Side-chain swaps in a nanobody designed against TusA

The target was TusA from Vibrio breoganii, a small sulfur-carrier protein involved in making 2-thiouridine in tRNA. The site lay along its N-terminal strand and the neighbouring surface.

Target sequence: MELLNVKTLLCPEPVMMVRKAVRKMKEGEQLKILATDPSTQRDLPAFCMHMDHTLVEQSANDGVFTFIIQKGNC

Starting nanobody: QVQLQESGGGLVQAGGSLRLSCAASGNVRSVLVYGWYRQAPGKERELVASIYSDGGTEYADSVKGRFTISRDNAKNTVYLQMNSLKPEDTAVYYCAAVDDSGHYVDTYDPRDWSYWGQGTQVTVSS

Backbone model:
């Protein structure tokens, strides 16, 4: 699985880096994201909805937010 | 810096089991993912299993259902339980880790892994 570490980065950097990473992926491939900016809990689900990607997982533990995104049809 | 030391390799008959251990030391809190790679003679290294800092796991299709990766945070040790072993599983098994110094990691690319052990031989005879 592709892993994107955006811990310590602040809005808008996490979403911009996720967008760049997903653009390089093939349909159906998954990206795991580790983030610490609370804005990602709103912004990454919104990114998935607008770009027609699947948010496979969203969780939080000890100030670290984990997302798994599956690239959809674009 | 992270140091990795594998143990538990050996010779086993097909259908048998082995458990590999990987003891991690140094700045282990910086590790995002641990993995087991293997390399058979004349082949490229391939990712066998990975375990992420959040506890998530992944497996290569060829070992899914037979191998289990786990970790003991108190001992800073990662395990690979290998069941139903086949001659095709014969390889040198490497423990590897990625630290948090970068942003993007392709876990299928050995060049993206920051630290490696020396490897432990697993030989499966028929």
């Amino acid at each position: 699985m592709e892993l994107l570490n955006v811990k310590t980065l602040l809005c808008p950097e996490p979403v911009m880096m996720v967008r760049k990473a997903v653009r390089k992926m093939k349909e159906g491939e998954q990206l795991k994201i580790l983030a610490t900016d609370p804005s990602t809990q709103r912004d990454l689900p919104a990114f998935c909805m607008h770009m027609d990607h699947t948010l496979v997982e969203q969780s939080a533990n000890d100030g670290v937010f984990t997302f798994i995104i599956q690239k959809g049809n674009c | 810096q992270v140091q990795l030391q594998e143990s538990g390799g050996g010779l086993v008959q097909a259908g048998g089991s082995l458990r590999l251990s990987c003891a991690a030391s140094g700045n282990v809190r910086s590790v995002l993912v641990y993995g087991w790679y293997r390399q058979a003679p004349g082949k490229e290294r391939e990712l066998v299993a990975s375990i992420y800092s959040d506890g998530g796991t992944e497996y290569a299709d060829s070992v899914k259902g037979r191998f289990t990766i786990s970790r003991d945070n108190a001992k800073n040790t990662v395990y690979l339980q290998m069941n139903s072993l086949k001659p095709e599983d014969t390889a040198v098994y490497y423990c590897a880790a990625v630290d948090d110094s970068g942003h993007y990691v392709d876990t299928y690319d050995p060049r993206d892994w920051s630290y490696w052990g020396q490897g432990t031989q697993v030989t499966v005879s028929s």

Residues are numbered sequentially along each chain, not by an antibody scheme. All structures and binding outcomes were computational estimates, and none was measured.

The site comprised the target's Glu2 to Asn5, Leu31, Lys32, Leu34 and Thr66 in strands, Met17 and Ala21 in helix, and Met1, Lys7 and Leu9 in loops. In the starting model, the nanobody's CDR3 ran alongside the first strand, with His103 and Val105 making backbone hydrogen bonds to target Asn5 and Leu3. Leu32 in CDR1 and Tyr52 in CDR2 rested against target Leu3, while Asp54 in CDR2 formed a salt bridge with target Lys32. Each variant was made from, and compared with, the best design so far, called the parent.

The first variant, E58D in CDR2, left predicted affinity essentially unchanged, and the parent was kept. Glu58 had lain against target Met1 and hydrogen-bonded to its backbone, whereas the shorter Asp only grazed it. That hydrogen bond therefore seemed to contribute little.

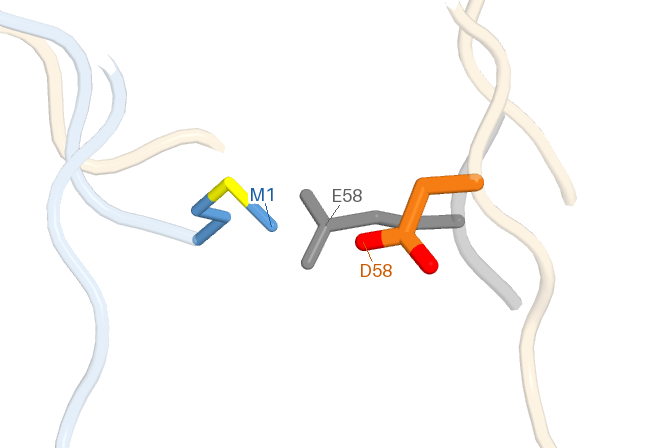
E58D beside target Met1, with the old side chain gray, the new one orange and target residues blue. Only one of the repeated predictions is pictured each time, with dashes for its possible hydrogen bonds; the description keeps to bonds found in a majority of the models.

E58M with V105G in CDR3 made the modelled interaction much weaker. The variant could not be placed reliably on the target, so its contacts were unknown. Val105 had covered target Leu3 and paired with its backbone. Glycine removes that cover and loosens the chain, a plausible cost that could not be separated from the swap at 58.

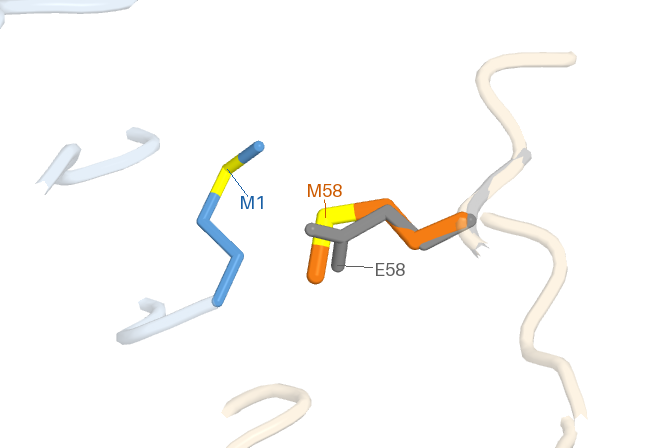
E58M near target Met1, with the variant overlaid on the parent's pose.

Combining V33T in CDR1 with Y108P in CDR3 sharply decreased predicted affinity, again without a dependable bound model. Val33 had only brushed target Leu3, and Tyr108 target Met1, so these contacts did not explain the loss. A more polar residue at 33 or a rigid proline at 108 may have disturbed the loops.

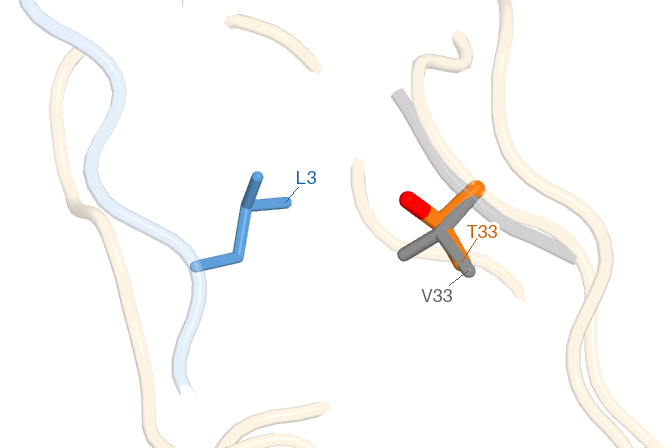
V33T near target Leu3, with the variant overlaid on the parent's pose.

With S53P and E58Q, both in CDR2, the modelled interaction got weaker. Pro53 settled against target Leu34, which serine had hardly reached, while Gln58 lost the hydrogen bond and most of its contact with target Met1. A similar loss had been harmless in E58D, so proline's constraint on the loop was a possible cause, though untested alone.

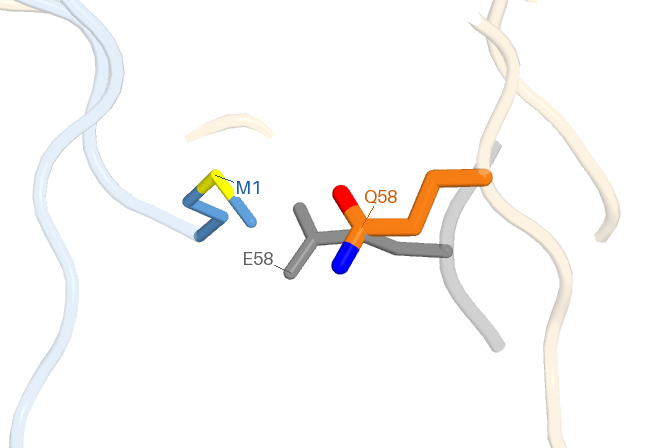
E58Q beside target Met1.

D106K in CDR3 increased predicted affinity, and this variant became the parent. Asp106 had held its negative charge next to target Glu2. Lysine stayed in contact with Glu2, and the binder's Tyr108 now lay against that glutamate and hydrogen-bonded to it. No salt bridge from Lys106 appeared, so the gain probably came from relieving repulsion and recruiting the tyrosine.

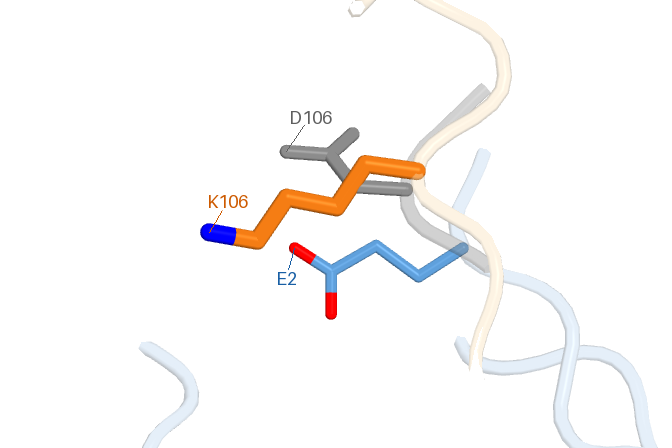
D106K beside target Glu2.

Predicted affinity fell steeply with D54L and Y108F. Leu54 touched target Val64, but gave up aspartate's salt bridge with Lys32 and hydrogen bond to Thr66 on the target. Phe108, lacking the hydroxyl, lost the hydrogen bond to target Glu2 and scarcely reached it. Either loss of polar pairing could have been responsible.

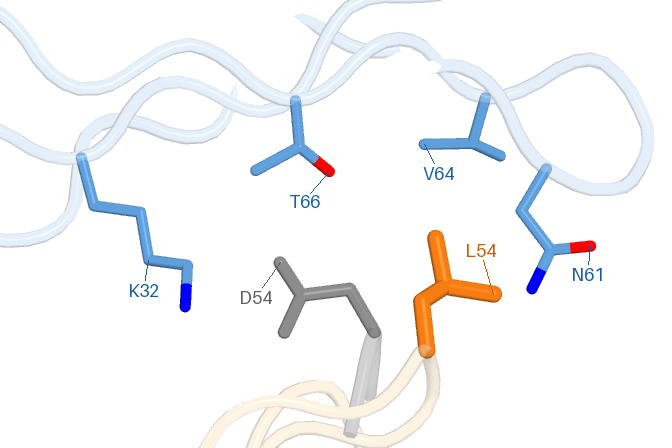
D54L among target Lys32, Asn61, Val64 and Thr66.

E58D together with G102V in CDR3 strengthened the modelled interaction, and both swaps joined Lys106 in the new parent. Asp58 maintained contact with target Met1, and Val102 made a backbone hydrogen bond to target Asn5, which the parent's glycine had only skimmed. The binder's Asp100 gained a salt bridge with target Lys7, Tyr52 reached target Met1, and Asp54 no longer sat near the similarly charged target Glu57. Valine may have steadied the loop, but it was never tested alone, and the earlier neutral result for E58D came from a different parent.

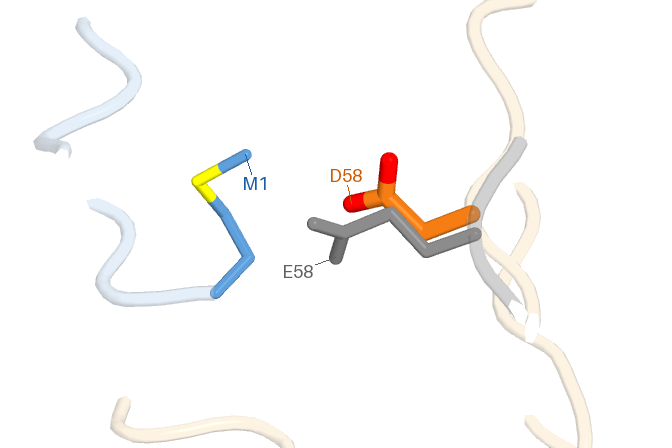
E58D beside target Met1.

S30G in CDR1 with H103P in CDR3 lowered predicted affinity. Position 30 made no lasting contact with the target as either residue. Pro103 kept the backbone pairing with target Asn5, but lost histidine's additional hydrogen bond to that backbone and its contact with target Leu9 and Met17. This suggested a role for the histidine side chain, although glycine might also have loosened CDR1.

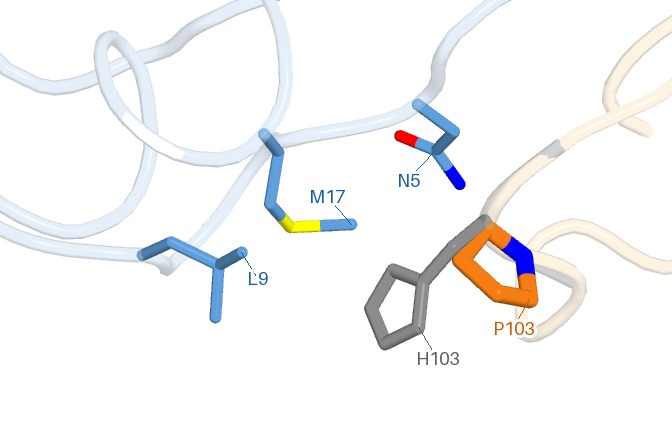
H103P with target Asn5, Leu9 and Met17.

The variant carrying D100H and K106N, both in CDR3, showed a weaker modelled interaction. His100 retained the backbone hydrogen bond to target Asn5 but not the salt bridge with Lys7, which instead hydrogen-bonded to the binder's Ser53. Asn106 still touched target Glu2, yet Tyr108 lost its hydrogen bond there and Tyr104 lost contact with target Leu4. Each swap removed a charge complementary to the nearby target, so both may have contributed.

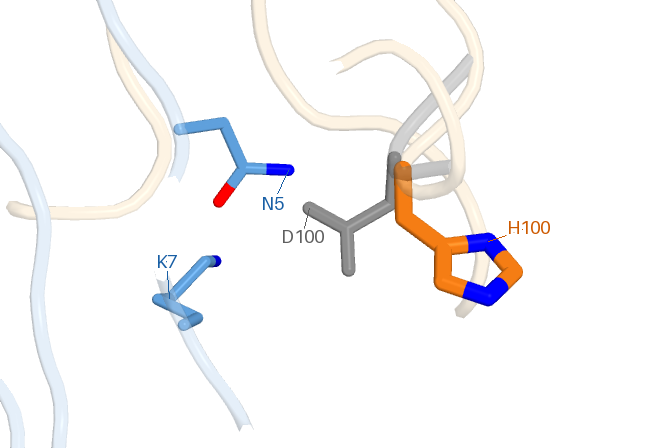
D100H beside target Asn5 and Lys7.

L32V alone decreased predicted affinity. The binder's Leu32 had spanned target Leu3 and Asn5, whereas valine reached only Leu3. Both side chains are hydrophobic, so leucine's extra length appeared to matter for covering the strand.

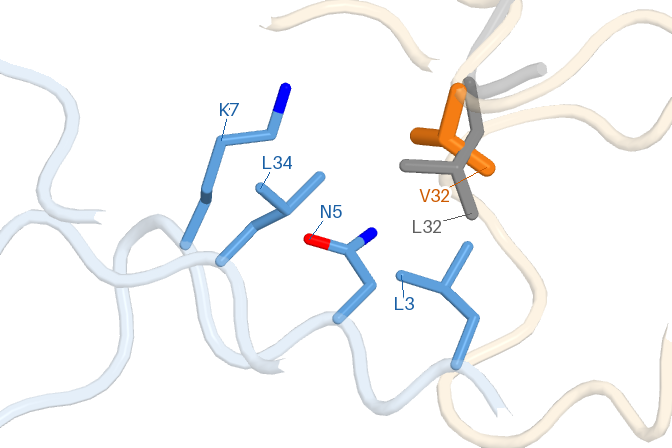
L32V with target Leu3, Asn5, Lys7 and Leu34.

The modelled interaction got weaker with D100I and Y108H. Ile100 kept the backbone bond to target Asn5 and leaned against Lys7, but could not pair with its charge. His108 did not reproduce tyrosine's contacts with target Glu2, and the binder's Tyr52, Asp58 and Thr107 all lost interactions with target Met1. New contacts, from Ser53 to target Lys7 and Val105 to target Leu3, evidently did not compensate.

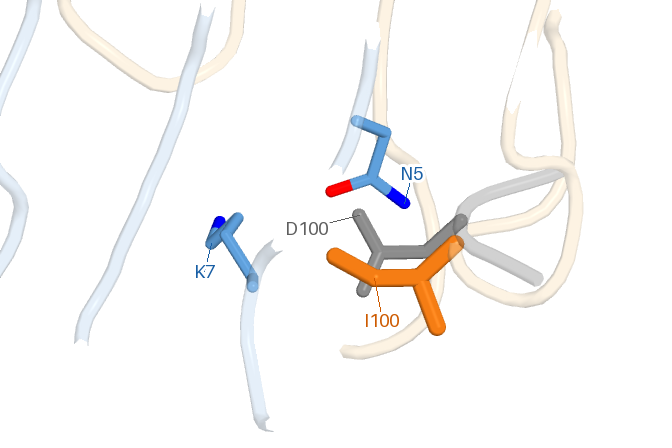
D100I beside target Asn5 and Lys7.

D58S made no appreciable difference to predicted affinity, and Asp58 was retained. Serine had only marginal contact with target Met1, against which aspartate had rested. Neither that contact nor a negative charge seemed necessary at this position.

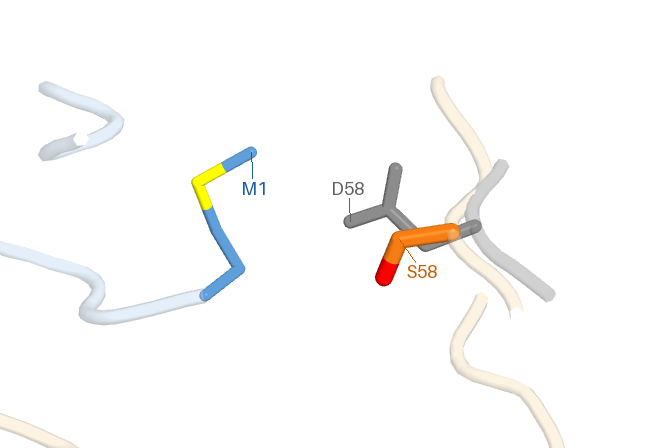
D58S beside target Met1.

A large decrease in predicted affinity followed D58N with V102D. Asn58 drew back from target Met1, much as the tolerated serine had, and Asp102 preserved the backbone bond to target Asn5. However, the salt bridge from Asp100 to target Lys7 and Tyr52's contact with target Met1 disappeared, and Asp54 again approached target Glu57. An acid so near the binder's Asp100 may have reshaped CDR3, though neither swap was isolated.

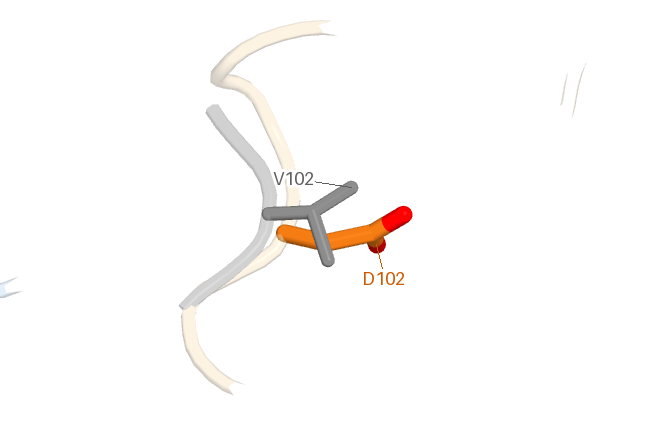
V102D, with no target residue close enough to be drawn.

L32Q with Y52Q weakened the modelled interaction. Gln32 stayed against target Asn5 but left Leu3. Gln52 still touched target Leu3 and hydrogen-bonded to target Lys32, but lost the ring's contact with Met1 and Lys32. Val102 also lost its bond to target Asn5. Despite new contacts elsewhere, including Thr107 against target Leu3, polar amides seemed a poorer cover for this largely nonpolar patch.

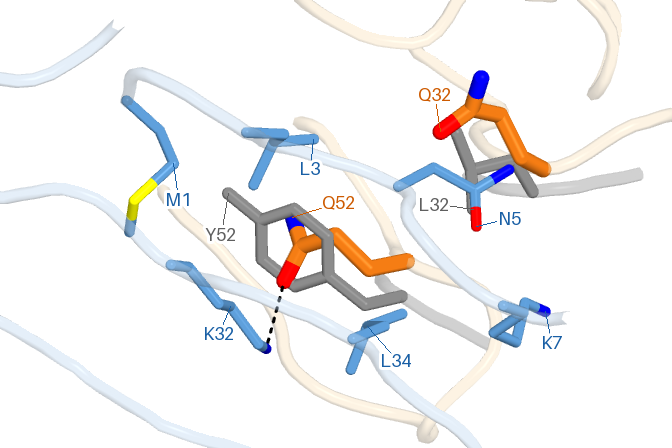
Y52Q and L32Q with target Met1, Leu3, Asn5, Lys7, Lys32 and Leu34.

Predicted affinity dropped markedly for S53A with Y104P. Ala53 gave up serine's faint contacts with target Lys7 and Leu34. In CDR3, Pro104 still lay against target Glu2 and Leu4 but lost tyrosine's hydrogen bond to Glu2. Asp100 lost its backbone bond to target Asn5, and Tyr52 and Asp58 parted from target Met1. Such scattered losses were consistent with proline distorting the paired segment, without proving it.

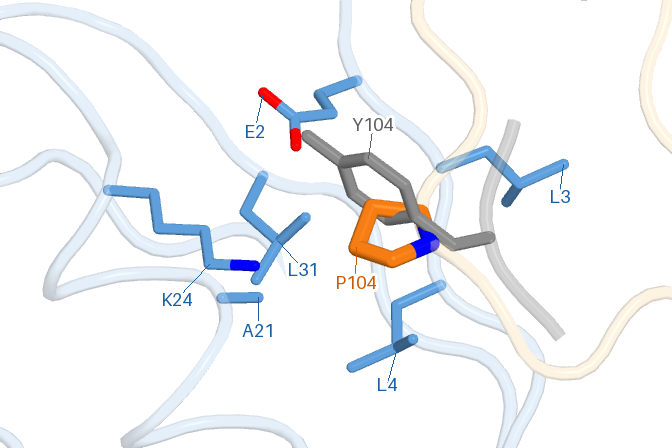
Y104P among target Glu2, Leu3, Leu4, Ala21, Lys24 and Leu31.

D54Y and Y104I together gave a much weaker modelled interaction. Tyr54 lay against target Leu34 and Val64 and made a backbone hydrogen bond to Asn61, but forfeited the bonds to Lys32 and Thr66. Target Lys32 paired with the binder's Asp58 instead. Ile104 lost the hydrogen bond to target Glu2 and contact with Leu4, and His103 left target Leu9. As in the D54L variant, new hydrophobic contact did not appear to make up for the lost polar bonds.

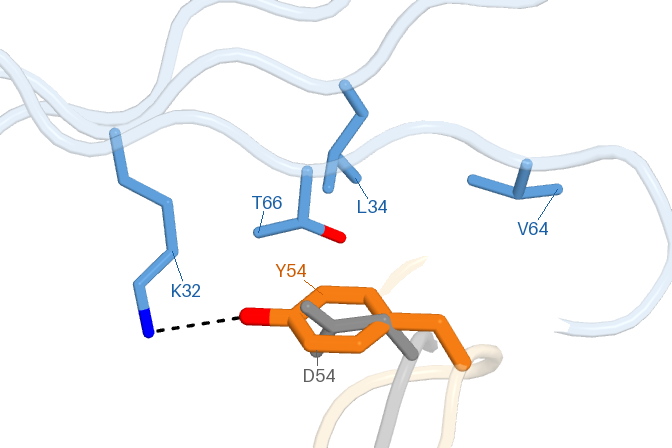
D54Y with target Lys32, Leu34, Val64 and Thr66.

For H103G with Y108D, predicted affinity decreased. Gly103 preserved backbone pairing with target Asn5 but had no side chain to reach Leu9 or Met17, and the binder's Val102 took over only the Leu9 contact. Asp108 made no persistent contact, as might be expected of an acid near target Glu2. Thr107 also lost its backbone pairing with target Met1. Either swap could account for the decline.

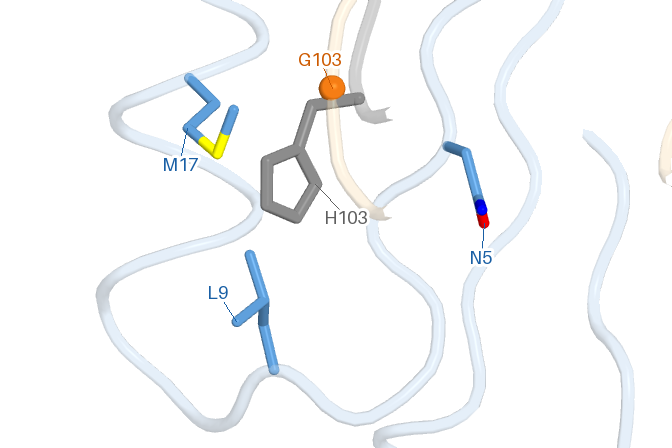
H103G with target Asn5, Leu9 and Met17.

Y104R with K106D made the modelled interaction weaker. Arg104 formed a salt bridge with target Glu2, but lost contact with Leu4 and brought its positive charge near target Lys24. Asp106 restored the repulsion with Glu2, and Tyr108 lost its hydrogen bond there. Since this reversed an earlier favorable swap, Asp106 probably contributed, leaving arginine's own effect uncertain.

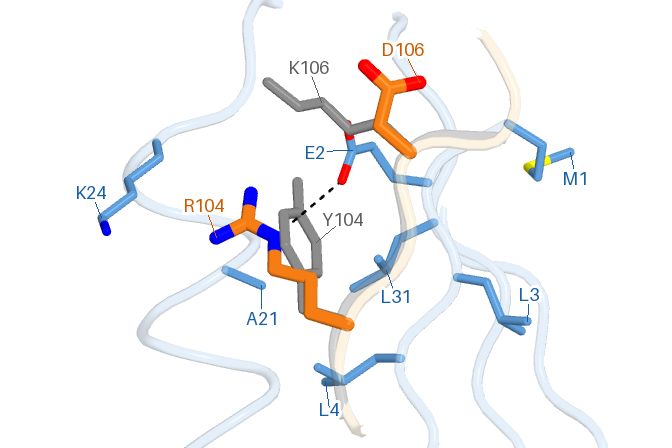
Y104R and K106D with target Met1, Glu2, Leu3, Leu4, Ala21, Lys24 and Leu31.

The best design overall carried E58D, G102V and D106K. Its interface was modelled with confidence, and its predicted affinity was far higher than that of the starting nanobody.

Final nanobody: QVQLQESGGGLVQAGGSLRLSCAASGNVRSVLVYGWYRQAPGKERELVASIYSDGGTDYADSVKGRFTISRDNAKNTVYLQMNSLKPEDTAVYYCAAVDDSVHYVKTYDPRDWSYWGQGTQVTVSS

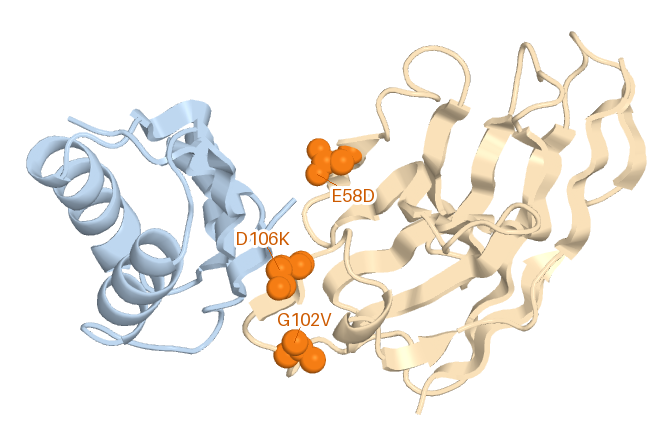
The final complex, with the target pale blue, the binder pale orange and side chains that differ from the start as orange spheres.

The predictions favored a binder whose CDR3 pairs with the target's first strand through the backbones of residues 103, 105 and 107, with matching charges on either side. Near target Glu2, they favored lysine over aspartate at 106, flanked by hydrogen-bonding tyrosines at 104 and 108. Aspartates at 100 and 54 suited target Lys7 and Lys32. The nonpolar surface was best covered by Leu32 and Tyr52 over target Leu3, Tyr104 against target Leu4, and His103 against target Leu9 and Met17. Valine at 102 belonged to the favored loop, while position 58 tolerated small polar residues.

The predictions disfavored an acid at 106 and a shorter side chain at 32, each supported by a single swap. On the less certain evidence of paired swaps, they also argued against acids at 102 or 108, hydrophobic replacements for Asp54 or Asp100, and proline or glycine in the CDR3 stretch that follows the target strand.